# A minibinder against a Nocardioides ANTAR domain protein

The starting design is a 92-residue minibinder that lays its β-sheet across a helix of the target, an ANTAR domain-containing protein from Nocardioides. Its fourth strand pairs with a strand near the target's N-terminus, while its opening loop and first helix meet the target's later helices. Every structure and binding outcome here is a computational prediction, not a measurement.

Target sequence: MIDAQRPDQAAESDATPLAIAAMEIEHLQRGMQARTVIGQAQGILMERLGMSAAQAIDYLRRVSSHSNRKLVDIARHIAETRELPTAE

Starting binder: SDAYYDLVAIFRNSNGQRIILELISDNMAEAYIQTGDKVTKYEFRVDEKFVDAFWAYYLNPSPEFKKYILSLIKTALKLDKDDEIEFEFENN

Each mutant is built on and compared with the current lead, initially the starting design. Replacements are always in the binder.

## The sheet face, opening loop and first helix

The first mutant combines D6N and Y32M. D6 forms a salt bridge with target K70, and Y32 rests against target M23 and H27. With these replacements, the complex is predicted to form less readily. N6 loses the bridge and only grazes the target, while M32 keeps both neighbors. The missing charge is a plausible cause, though binder R18 also loses some contact with target E24.

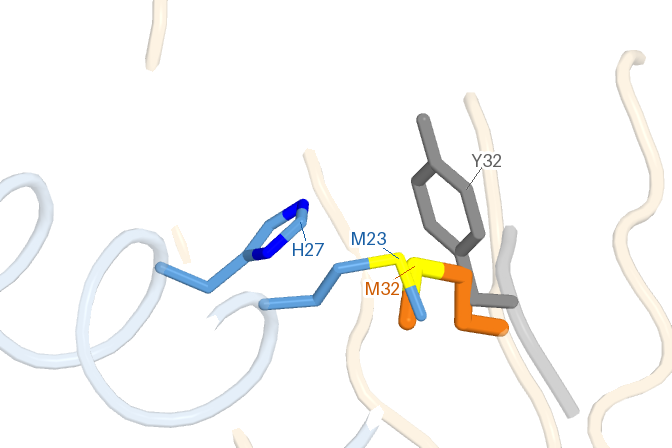
Y32M beside target M23 and H27, with the old side chain gray, the new one orange and target residues blue. Here and below, any dashes link polar atoms that lie close in one sampled model; the text goes by what most predictions agree on, which may be fewer bonds.

Next come A3Q and I10F. A3 sits against target R61 and S65, and I10 against target L28. This mutant's predicted engagement fades sharply, and it cannot be placed reliably on the target. Both side chains grow, so crowding at either site could be responsible.

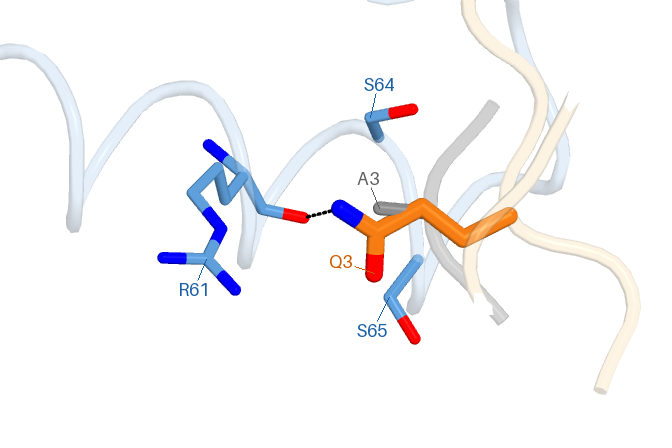
A3Q with target R61, S64 and S65.

Y42S and W55R change a tyrosine touching target A10 and a tryptophan nestled among target I57, R61 and L71. Following these replacements, the binder is expected to bind far more weakly. No dependable binding mode emerges. Arginine would put a positive charge beside R61 and give up a broad nonpolar surface, although Y42S also removes a ring.

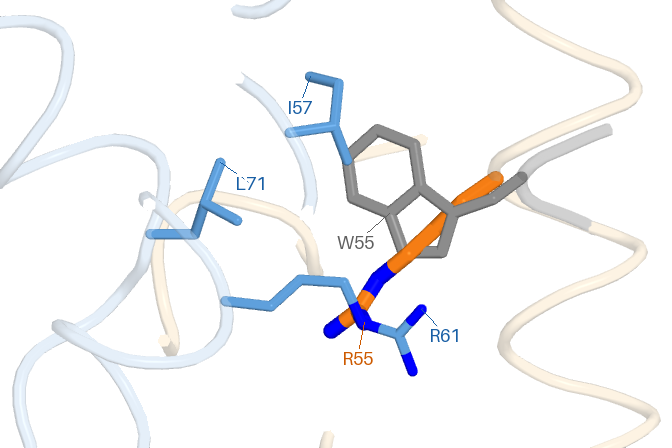
W55R, laid onto the earlier design's pose, with target I57, R61 and L71.

Now take D37N with Y58M. D37 brushes target D14, A15 and I20, while Y58 lies against target R35 and hydrogen bonds to it through its own backbone. The modelled complex forms less readily. N37 gains a backbone hydrogen bond with target A15, and M58 still touches R35 but loses the bond. Methionine may be a poorer partner for arginine than a flat aromatic ring is.

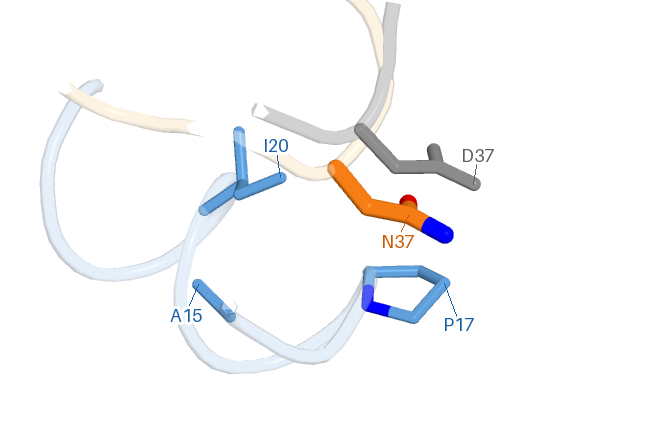
D37N near target A15, P17 and I20.

Y32T and E43Y alter the ring over target M23 and H27 and a residue whose backbone pairs with target Q9. Predicted engagement fades. T32 reaches only M23, and Y43 loses the pairing and merely skims target D3. Either loss could matter, and the starting design remains the current lead.

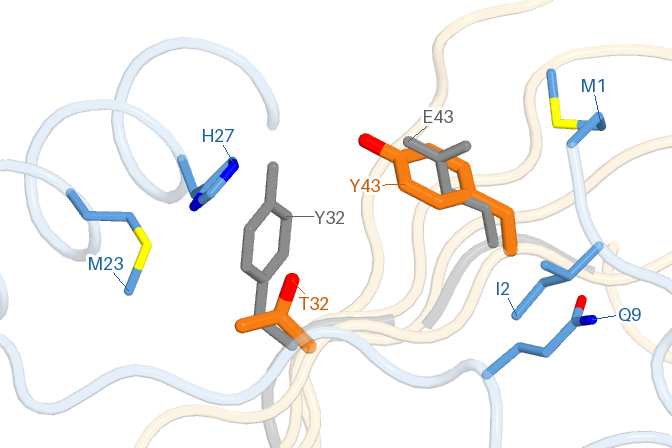
E43Y and Y32T with target M1, I2, Q9, M23 and H27.

## The patches around target K70, R61 and R35

Y4K comes with D6E. Y4 leans on target K70 and uses its backbone to hydrogen bond with target S64 and L71, while D6 supplies the bridge to K70. This mutant is predicted to bind about as strongly as before. K4 preserves those contacts and adds a hydrogen bond to target N68, and E6 keeps the bridge. The ring at position 4 thus seems dispensable here, but with no net gain, neither replacement is carried forward.

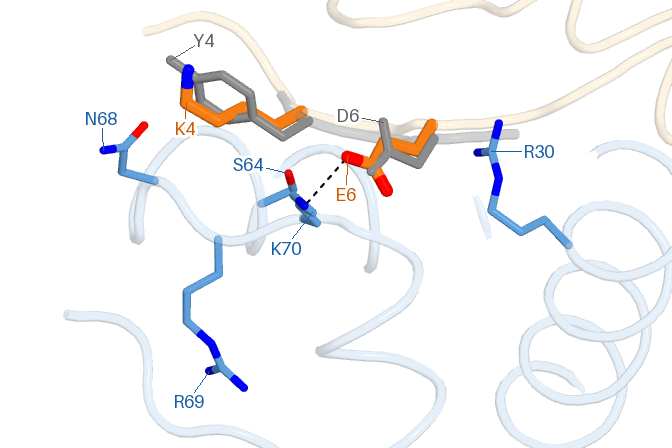
Y4K and D6E with target R30, S64, N68, R69 and K70.

A3G and Y58E remove the methyl group facing target R61 and S65 and the ring against target R35. In the prediction, the complex forms far less readily, and its arrangement is uncertain. Glutamate might seem a natural partner for arginine, but it offers much less nonpolar surface. Glycine could also loosen the opening loop.

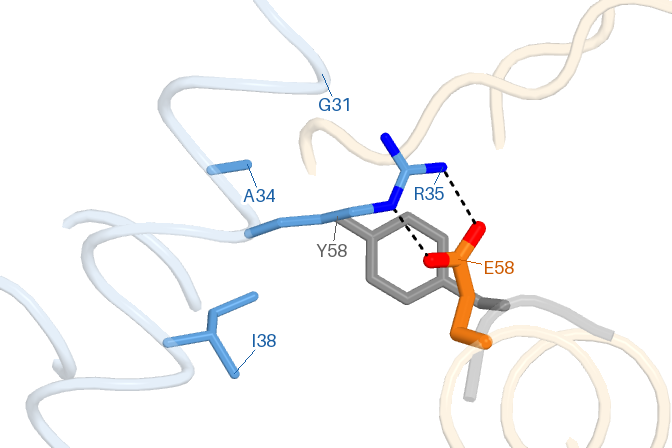
Y58E with target G31, A34, R35 and I38.

Y4K returns, now with D52P. Y4 contacts target S64, K70 and L71, and D52 forms a salt bridge with target R61. Computed engagement drops steeply, leaving no trustworthy pose. Since Y4K is tolerated alongside D6E, suspicion falls on the proline, which removes the charge and may distort the binder's first helix.

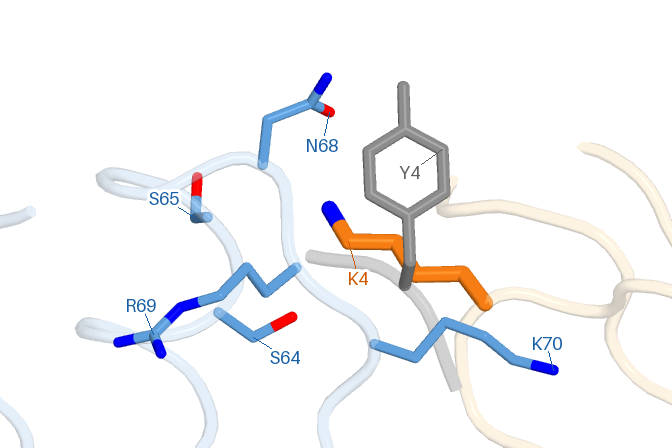
Y4K with target S64, S65, N68, R69 and K70.

T40A and W55Y change a residue lightly touching target A11 and E12 and the tryptophan against target I57, R61 and L71. The binder is predicted to bind far more weakly, with no settled position on the target. Both W55 mutants fare this way, suggesting that even another aromatic cannot stand in for the large indole, though each carries a second replacement.

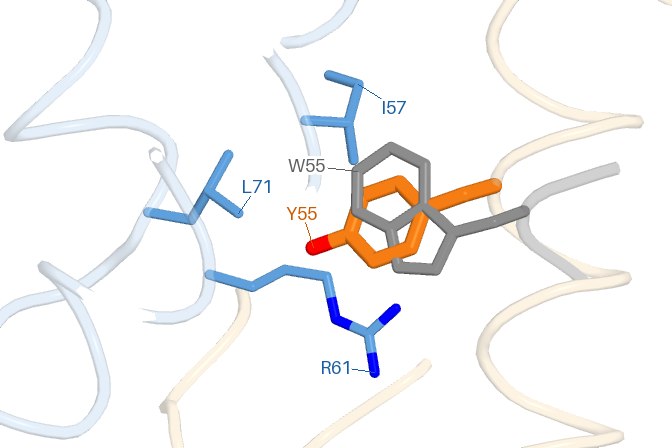
W55Y with target I57, R61 and L71.

## The edge strand and its neighbors

E43R and V51T alter the residue paired with target Q9 and one at the fringe of target R61. The complex is expected to form less readily. R43 has no persistent target contact, and T51 remains peripheral. Binder S1 and Y58 gain hydrogen bonds elsewhere, but these apparently do not make up for a frayed strand end or a more polar helix position.

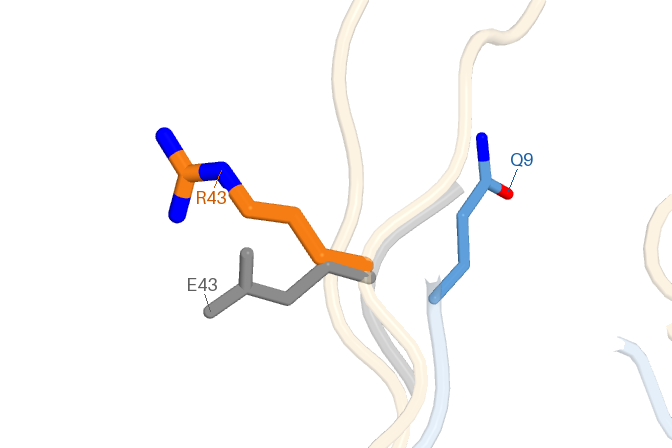
E43R with target Q9.

K41R is paired with Y58D. The backbone of K41 bonds to target A11, and Y58 covers target R35. Modelled engagement falls away sharply, and the interface cannot be read reliably. K41R is chemically conservative, so Y58D is the likelier cause, in keeping with the glutamate result at that position.

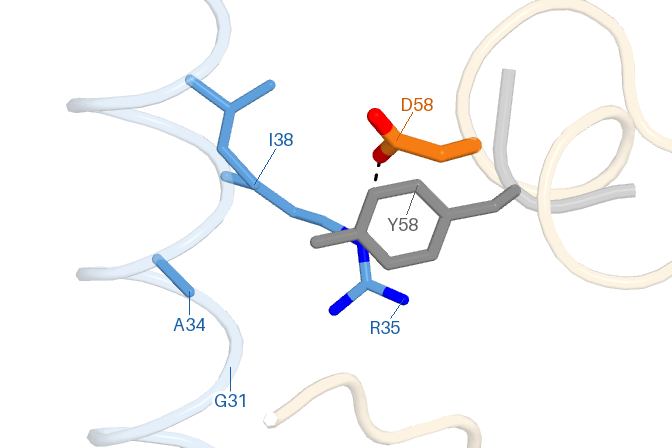
Y58D with target G31, A34, R35 and I38.

E22Y and Y42I replace a salt bridge partner of target R30 and the ring on target A10. Following these changes, predicted binding is weaker. Y22 lies against target H27 and R30 and hydrogen bonds to both, I42 still touches A10, and binder V8 loses contact with H27. The new contacts may be worth less than the charge pair they displace.

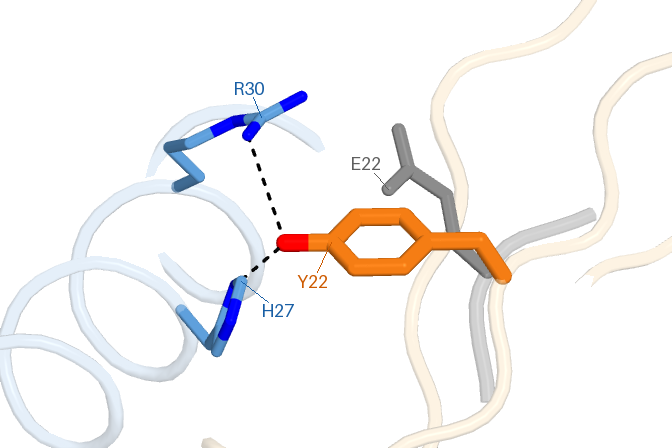
E22Y with target H27 and R30.

E43L and F44Y change the partner of target Q9 and a neighbor with no lasting target contact. The computed complex forms less readily. L43 only brushes target R6 and D8, and Y44 grazes target A4. All three replacements at position 43 lose the backbone pairing, so glutamate may help position this end of the strand indirectly. The current lead is still the starting design.

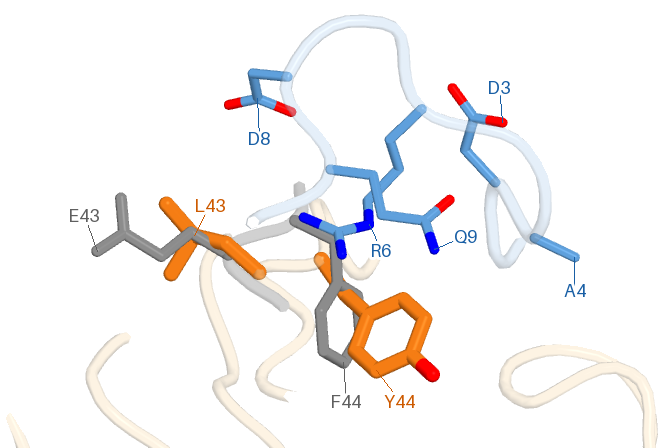
E43L and F44Y with target D3, A4, R6, D8 and Q9.

## The helix face around target H27, and the flanking loops

V8D comes with V39I. V8 touches target H27, while V39 contacts target I20 and M23 and pairs its backbone with target S13. Predicted engagement intensifies, making this mutant the current lead. Binder D8 keeps the H27 contact, adds a hydrogen bond to it and forms a salt bridge with target R30. I39 retains only the M23 contact in this model, and binder Y32 no longer engages H27. The new charge pair is the likeliest source of the gain, although V8D is not tested alone.

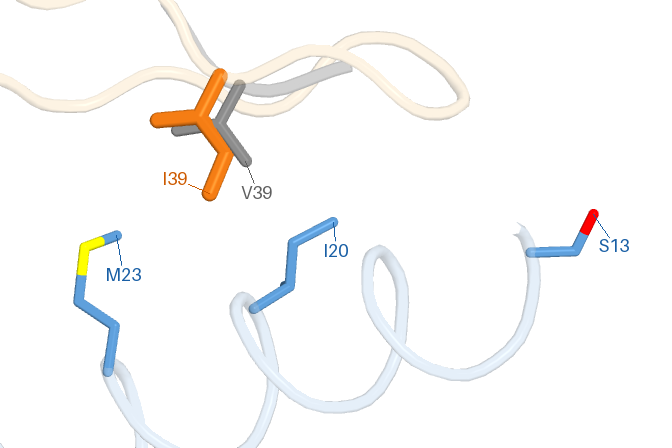
V39I with target S13, I20 and M23.

On that background come I10V and L79V. I10 now touches target E24, H27 and L28, while L79 has no regular target contact. This binder is predicted to bind more strongly, and it becomes the current lead. V10 keeps the same neighbors, V79 stays off the interface, and binder S1 gains a hydrogen bond to target N68. The contacts do not clearly explain the improvement.

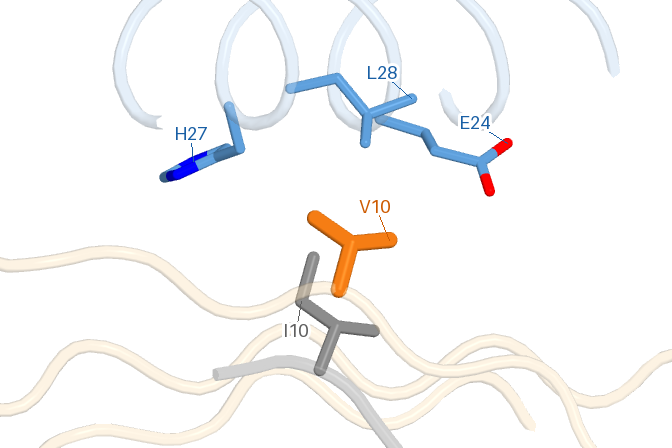
I10V with target E24, H27 and L28.

D37N is tried again, with F89L. In the current lead, D37 already has a backbone hydrogen bond with target A15, and F89 lies outside the interface. The complex is expected to form about as readily as before, so neither replacement is kept. N37 preserves the bond, L89 stays out of contact, and binder K81 gains a hydrogen bond to the backbone of target D8. This tolerance points toward Y58M as the costly half of the earlier D37N mutant, though the backgrounds differ.

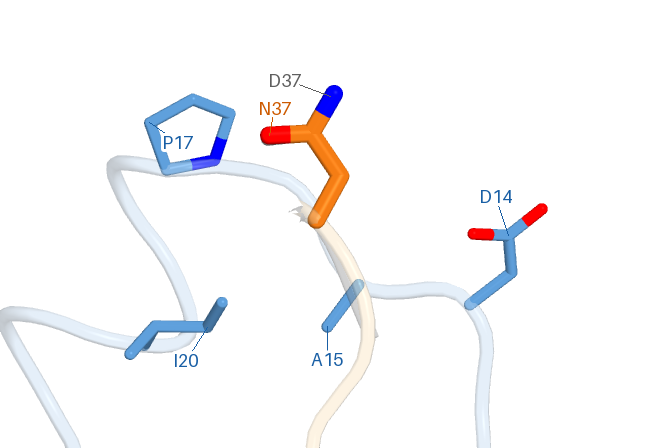
D37N with target D14, A15, P17 and I20.

Y4D is combined with A76K. Y4 touches target N68 and K70 and makes backbone bonds to target S64 and L71, while A76 in the second helix has no sustained target contact. Predicted engagement fades greatly. D4 keeps the backbone bonds and the K70 contact but loses N68. Binder S1 also loses its bond to N68, and binder L7 its contact with target I38. Aspartate may be too short or wrongly charged for a site that accepts tyrosine and lysine, or K76 may disturb the binder's fold.

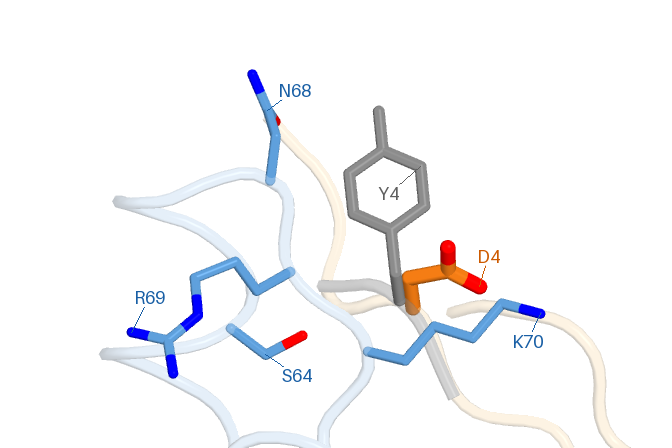
Y4D with target S64, N68, R69 and K70.

## The interface as a whole

The best design carries V8D, I10V, V39I and L79V. Its predicted binding is far better than that of the starting design, and its interface is modelled with confidence.

Final binder: SDAYYDLDAVFRNSNGQRIILELISDNMAEAYIQTGDKITKYEFRVDEKFVDAFWAYYLNPSPEFKKYILSLIKTALKVDKDDEIEFEFENN

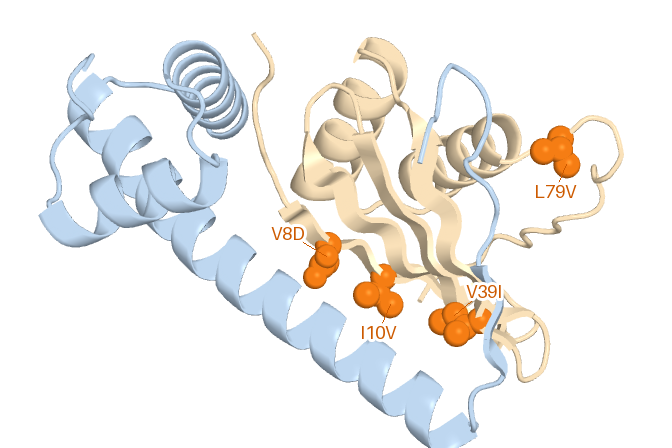
The final complex, with the target pale blue, the binder pale orange and side chains that differ from the start as orange spheres.

The predictions favor acidic side chains facing the target's basic residues: binder D8 and E22 at R30, aspartate or glutamate at position 6 for K70, and D52 at R61. They also favor large aromatics on the first helix, with W55 against target I57, R61 and L71, and Y58 against target R35 and I38.

On the sheet, the preferred design has a compact valine at position 10, and Y32 and I39 against target M23. Backbone bonds from binder positions 37, 39 and 41 to target A15, S13 and A11 secure the edge strand. E43 and Y42 seem worth keeping, although the bond from E43 to target Q9 is absent from the final model. In the opening loop, the predictions favor alanine at position 3 and tyrosine at position 4, where lysine is also tolerated.

Because every mutant has paired replacements, the warnings are inferences. The predictions argue against replacing W55, putting proline at 52, or removing the charge at 6 or 22. Acids at 4 or 58 also fare poorly, so a nearby target lysine or arginine is not reason enough to trade away an aromatic ring.